Interviewer: A lone phenylalanine sits in this site on a target helix, among acidic residues and near proline-rich loops. The target is phosphoribosylaminoimidazole-succinocarboxamide synthase from Actinomycetota: MSSLSVIPELGLPHVHSGKVRDLFDAGQGQLLMVASDRLSAFDVVMNEAVPNKGRVLTAMSAFWFDELSEIIGNHLISTSLDSLPPSAQLPELAGRIMLCRRAEMLPIECIVRGFVAGSAWKEYSQNGTVHSMAVPAGLTEAARLDEPMFTPSTKAAVGDHDENISFDAAVELIGGDLAEQARSLSLQMYSLAAAKAEAAGFFLADTKFELGLIADSSGKKNLVVADEVLTPDSSRFWLMEDWHPGSTPQGFDKQPVRDFLETLIWNKTPPPPALPPAVVQATADRYQQAYEQICGLAFEDWPGVTGAIPSV

The starting design is a 72-residue minibinder: GDDDDDDAAALQAYKRQVIRRLRAFRRRSGEDDEEYGERVWELYLALMQNHKNRRAGDGDDEDDDAIIERYL

Predicted structure:
Amino acid sequence: MSSLSVIPELGLPHVHSGKVRDLFDAGQGQLLMVASDRLSAFDVVMNEAVPNKGRVLTAMSAFWFDELSEIIGNHLISTSLDSLPPSAQLPELAGRIMLCRRAEMLPIECIVRGFVAGSAWKEYSQNGTVHSMAVPAGLTEAARLDEPMFTPSTKAAVGDHDENISFDAAVELIGGDLAEQARSLSLQMYSLAAAKAEAAGFFLADTKFELGLIADSSGKKNLVVADEVLTPDSSRFWLMEDWHPGSTPQGFDKQPVRDFLETLIWNKTPPPPALPPAVVQATADRYQQAYEQICGLAFEDWPGVTGAIPSV
Amino acid sequence: GDDDDDDAAALQAYKRQVIRRLRAFRRRSGEDDEEYGERVWELYLALMQNHKNRRAGDGDDEDDDAIIERYL
Repeated sequence: MSSLSVIPELGLPHVHSGKVRDLFDAGQGQLLMVASDRLSAFDVVMNEAVPNKGRVLTAMSAFWFDELSEIIGNHLISTSLDSLPPSAQLPELAGRIMLCRRAEMLPIECIVRGFVAGSAWKEYSQNGTVHSMAVPAGLTEAARLDEPMFTPSTKAAVGDHDENISFDAAVELIGGDLAEQARSLSLQMYSLAAAKAEAAGFFLADTKFELGLIADSSGKKNLVVADEVLTPDSSRFWLMEDWHPGSTPQGFDKQPVRDFLETLIWNKTPPPPALPPAVVQATADRYQQAYEQICGLAFEDWPGVTGAIPSV
Repeated sequence: GDDDDDDAAALQAYKRQVIRRLRAFRRRSGEDDEEYGERVWELYLALMQNHKNRRAGDGDDEDDDAIIERYL
């Protein structure tokens, strides 16, 4: 049993489920985050789970929370099943949980871009700007920016789209002190992560940081990085060998699924096409490879991961 | 370097070409979605490997049409 695709029954109050993660109230001001093996491509959740995907996401988040600790604190308490009530200590959860302190989340998404790709390229090709700001003329698709850009957006209400906001609009939402901290910390985190990824043969094209406030023992509220951090699902990683001026590489982790889906005549709406087992396995291998190369750690050492085939 | 950029561009152009050909790749009589998907994916991988062999220049490559014909 190498995959988890259903919402687990933990004996804890269920708070929320997203496309790939499930949240529970852990009591005492704590939140339990469970990373499933569900996969979303082109904003459609596939029918097939990707073995160990949730464990990769958890392992990478734990790694980055530690790597970033000199820049910013975080919300992580534990990734160990031992930290949970006995009713929630299910073997299938090993390596895929984060017990976290609840944070007062900022109402902005802290996005940092190092390259002109995706929506940034669409804007640039039409208007010559990125995030409504002036950038050098003559950039190509997927061009590297001279300096990374803080490009925040607002968190839209249910049913609405997130919208790009200016830094001044962020100041209006959260105040100048927090807005400047969010910008400065997000840029510092991006720069550290991008350098480490490049040393491992990956470009970090962009990433989304979720920041929030947690009170310390004196009652002072401090900004922390929360949620998942610098995972393949919150970030776009490209193999450096795939990058060239004039076109955008596919994201490393989902390249097998996206390549396969592109070979089909499919309108990118539910229901999704069936994924061949070989495509699912290739995708699982890519998630594992991202962890091992970028973080420099053996995935077989992560809890719940085994060399044995679970269903044999 | 510049050689790495040319290789990456060539790979991406070839991948786009293969994807376009595979969108026209016909399902066999009686083949279900899983069987078709597997056959398409195996063909895709065979063509990607052939491109790699061609770039290596060791003589292991073959005509893409010959590969595609085996999967028809």

Designer: Every structure and binding effect we discuss is predicted by computation, not measured in a laboratory. Each candidate is compared with the parent sequence, the best design up to that point.

Interviewer: Which way does binding move with R23E?

Designer: R23, on the binder's first helix, forms a salt bridge with target E262, hydrogen-bonds to its backbone and rests against T263. Predicted binding deteriorates sharply, and no reliable binding arrangement emerges. A negative charge beside E262 probably repels it.

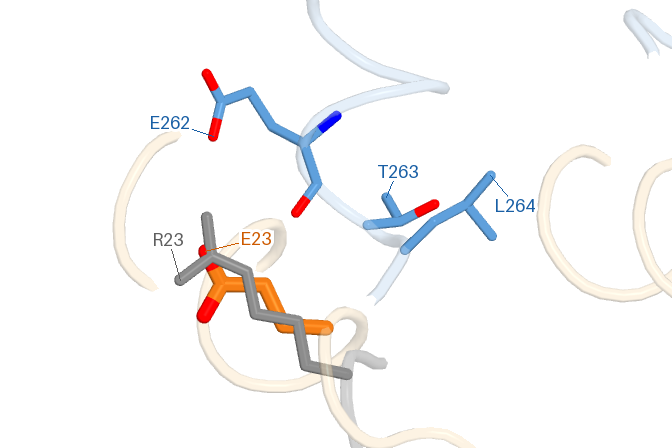
R23E is shown near target E262, T263 and L264, with the old side chain gray, the new one orange and target residues blue. Here and below, any dashes link polar atoms that lie close in one sampled model; some don't hold up in repeat predictions, and the text doesn't count them.

Interviewer: Is A8N/V40A harmful or helpful?

Designer: Binder A8 lies against target D242, while V40, on the binder's second helix, meets target T263. The pair is predicted to be very harmful, leaving the binder's placement uncertain. Asparagine may crowd a tight spot, or alanine may leave a gap.

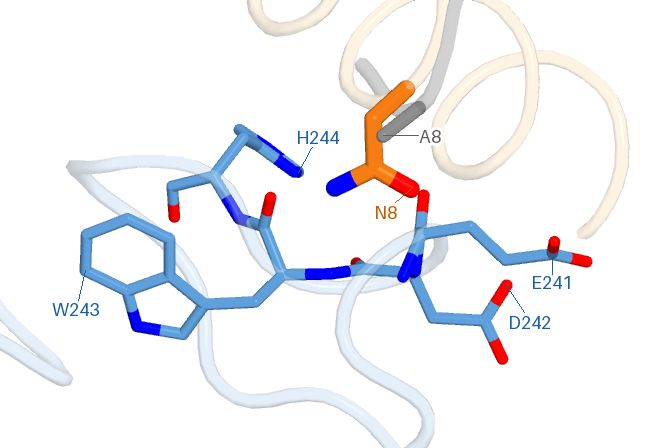
A8N is overlaid on the parent's pose beside target E241, D242, W243 and H244.

Interviewer: Would swapping the parent sequence for D4L/Y44L improve our hit?

Designer: Binder D4 has no lasting target contact, whereas Y44 leans on target D259 and hydrogen-bonds to it. The prediction is a large setback, without a dependable complex. Leucine may be a poor replacement for the flat ring, though D4L could contribute.

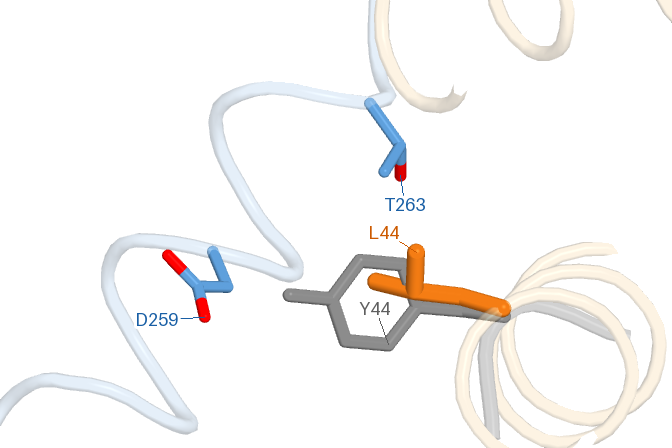
Y44L is overlaid on the parent's pose beside target D259 and T263.

Interviewer: What does A8D do to binding?

Designer: This changes only the alanine touching target D242. Modelled binding deteriorates greatly, and the binder finds no clear position. Charge repulsion is plausible, and the earlier asparagine candidate also fits a need for something small here.

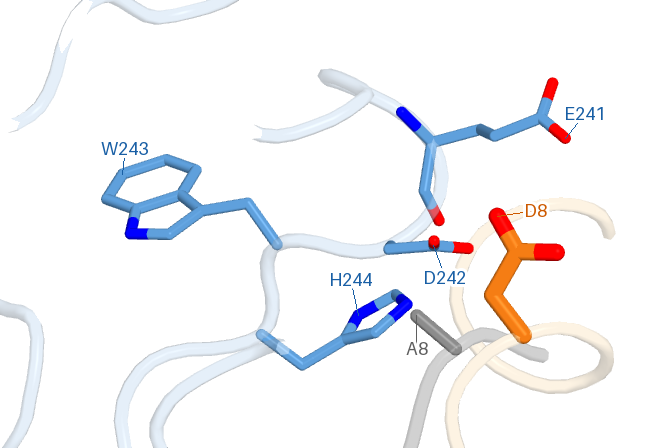
A8D is shown with target E241, D242, W243 and H244.

Interviewer: Does R23Q help or harm the complex?

Designer: It replaces the arginine paired with target E262 by a neutral amide. It is predicted to help, and enters the parent sequence. Q23 loses the salt bridge but keeps the backbone hydrogen bond and T263 contact, and adds target I265. Apparently this position can do without positive charge, provided it still donates a hydrogen bond, which glutamate cannot.

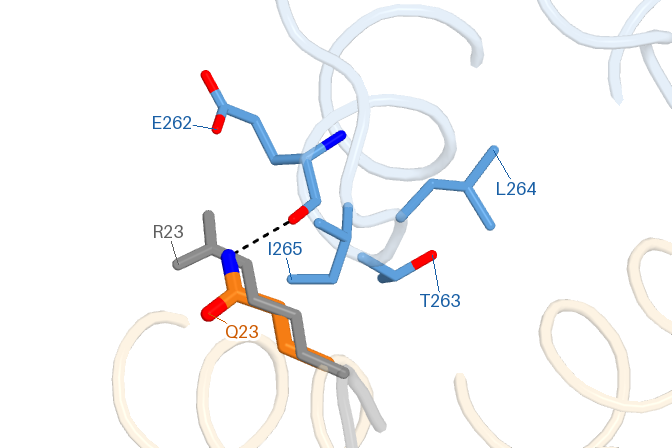
R23Q is shown with target E262, T263, L264 and I265.

Interviewer: Would D5T/V40L/W41M give us a better hit?

Designer: Binder D5 grazes target W243 and H244, and V40 meets T263. Binder W41 nestles against target P256, A278, V279 and that phenylalanine, F260. The computed result is a major setback, with no trustworthy placement. Methionine may cover this nonpolar patch less well than tryptophan, but no substitution is isolated.

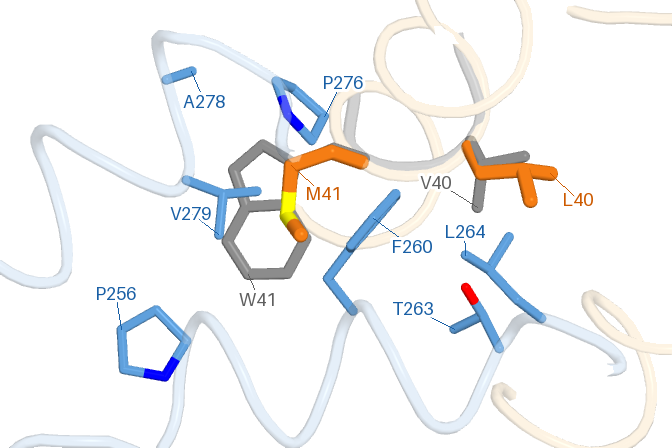
W41M and V40L are overlaid on the parent's pose beside target P256, F260, T263, L264, P276, A278 and V279.

Interviewer: In which direction does L11Y/G37D/W41Y take binding?

Designer: Binder L11 brushes target D242, G37 lightly meets target F260 and P276, and W41 covers the nonpolar patch. Expected binding falls steeply, and the complex is unresolved. Tyrosine may underfill the patch, or aspartate may bring unwelcome bulk and charge near F260. L11Y could also matter.

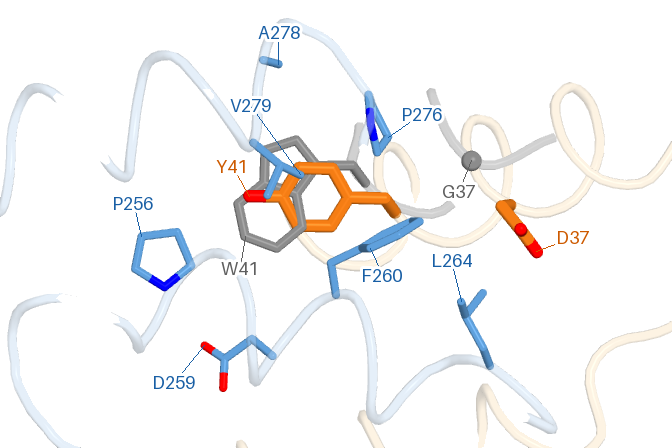
W41Y and G37D are shown with target P256, D259, F260, L264, P276, A278 and V279.

Interviewer: Is K15L/W41R helpful or harmful?

Designer: Binder K15 lies along target D259 and forms a salt bridge with it, and W41 again sits by target F260. The prediction is strongly harmful, with no convincing arrangement. Losing the charge pair and putting arginine on a nonpolar surface are both plausible causes.

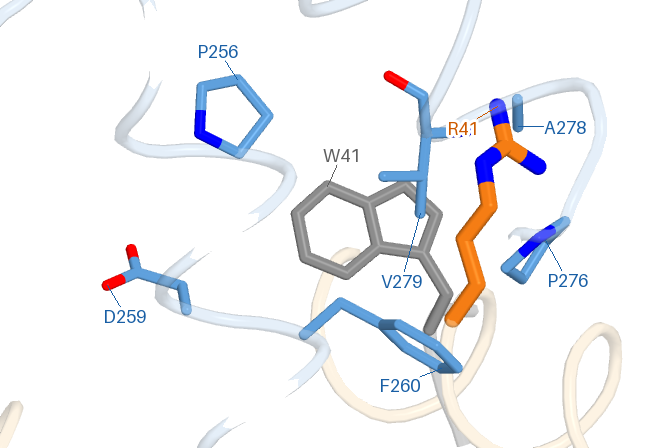
W41R is overlaid on the parent's pose beside target P256, D259, F260, P276, A278 and V279.

Interviewer: Would moving to Y36M improve on the parent sequence?

Designer: Y36, on the binder's second helix, rests against target L264. This is a large predicted setback. M36 makes no lasting target contact, although binder R26 gains a hydrogen bond to target T263's backbone and contact with L264, and binder R27 reaches I265. Those gains apparently cannot replace the aromatic ring.

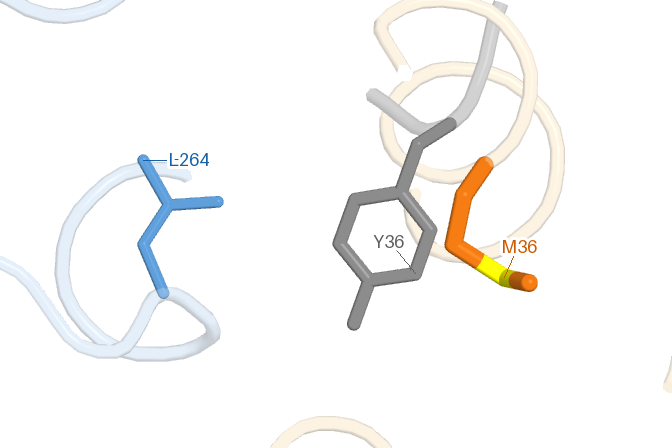
Y36M is shown with target L264.

Interviewer: How does binding respond to D5Q/Q12F?

Designer: Binder D5 only skims target W243 and H244, while Q12 sits against H244. Predicted binding improves, and both substitutions carry forward. Q5 now meets target P245, and F12 contacts H244 and S247. An aromatic face may suit the histidine, and removing an acid may suit this acidic neighbourhood, but I cannot divide the credit.

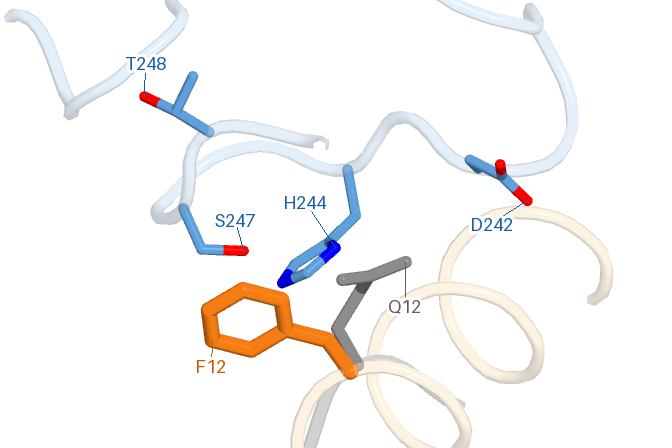
Q12F is shown with target D242, H244, S247 and T248.

Interviewer: Does F12H/L22V harm or help?

Designer: Binder F12 has those H244 and S247 contacts, and L22 touches target T263. The pair is modelled as very harmful. H12 still meets H244 and hydrogen-bonds to S247, V22 still touches T263, and binder W41 trades target A278 for D259. These contacts don't readily explain so large a drop, though reduced nonpolar bulk may contribute.

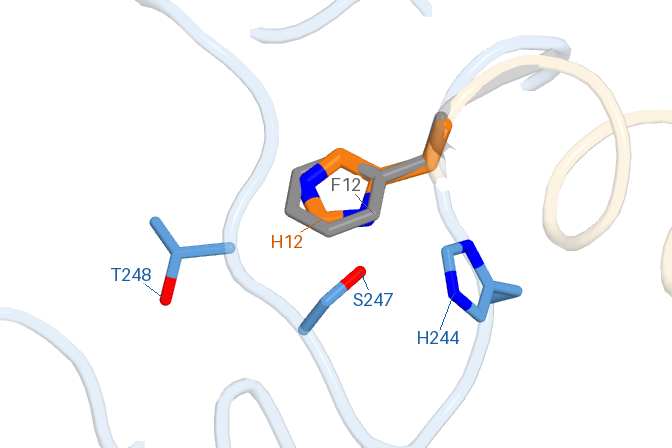
F12H is shown with target H244, S247 and T248.

Interviewer: Would adopting E34V/Y44F improve our hit?

Designer: Binder E34 has no regular target partner, and Y44 contacts and hydrogen-bonds to target D259. Yes, it is a predicted improvement, and both join the parent sequence. V34 just grazes target A274 and P277, while F44 stays against D259 without the hydrogen bond. Taken with the leucine candidate, this suggests the ring matters more than the hydroxyl, though neither change occurs alone.

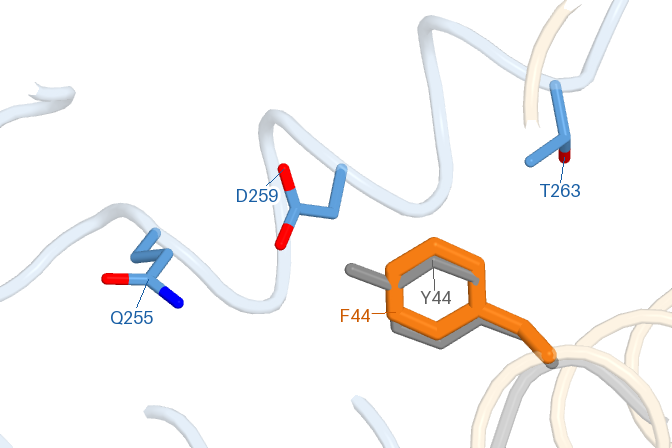
Y44F is shown with target Q255, D259 and T263.

Interviewer: Which way does binding go with L11R/D60L/L72Q?

Designer: Binder L11 brushes target D242, while binder loop residues D60 and L72 have no persistent target contact. Computed binding improves, and all three are kept. R11 forms a salt bridge with D242 and a hydrogen bond to target E241's backbone, and the loop positions remain unengaged. Charge pairing is the likeliest reason, although no candidate isolates it.

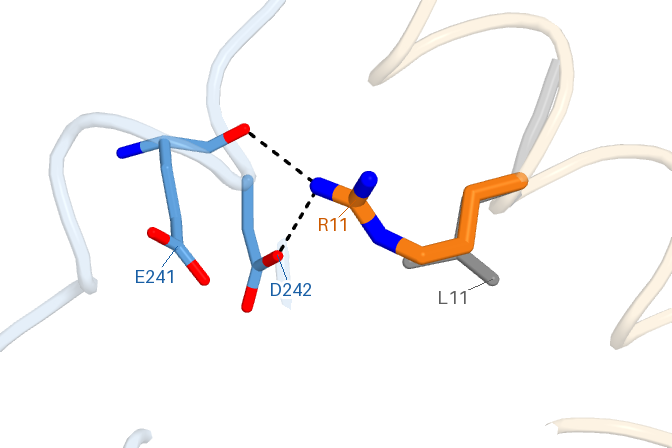
L11R is shown with target E241 and D242.

Interviewer: Is Q5E/K15L harmful or helpful to the complex?

Designer: Binder Q5 rests on target P245, and K15 pairs with target D259. It is predicted to be very harmful, so the parent sequence stays. E5 only skims target W243, H244 and P245, and L15 touches D259 without a salt bridge. Both make the binder more negative against an acidic site, which may explain the loss.

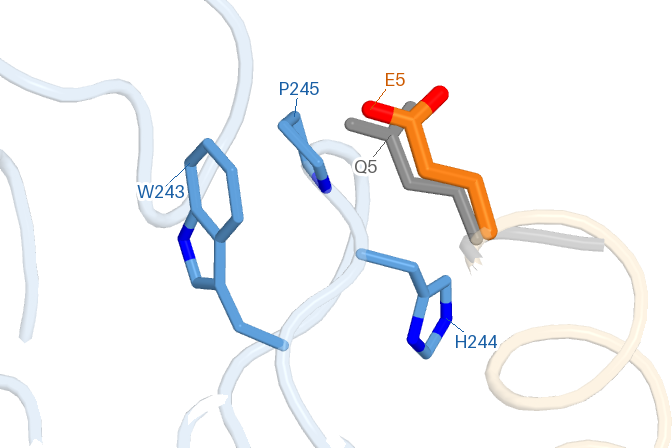
Q5E is shown with target W243, H244 and P245.

Interviewer: Which design comes out best overall?

Designer: The one carrying D5Q/L11R/Q12F/R23Q/E34V/Y44F/D60L/L72Q, which has a confidently modelled interface and is predicted to be far better than the start: GDDDQDDAAARFAYKRQVIRRLQAFRRRSGEDDVEYGERVWELFLALMQNHKNRRAGDGLDEDDDAIIERYQ

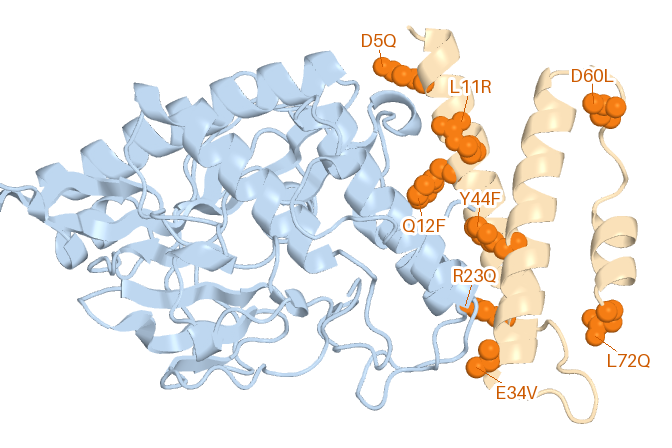
The whole final complex is shown with the target pale blue, the binder pale orange and side chains that differ from the start as orange spheres.

Interviewer: So what does this target want from a binder?

Designer: The predictions favor aromatic side chains on the binder: W41 on the patch around target F260, Y36 against L264, F44 against D259 and F12 against H244. They also favor positive charges at binder positions 11 and 15, facing target D242 and D259, and a neutral hydrogen-bond donor at 23 for the E262 backbone. The favored design keeps a small A8, with nonpolar I19, L22 and V40 around target T263.

They disfavor acids at binder positions 8 and 23, and methionine in place of the ring at 36. Candidates that replace W41 or K15, or shrink F12 and L22 together, also fare poorly, though that evidence comes from combined substitutions and is less certain for any single position.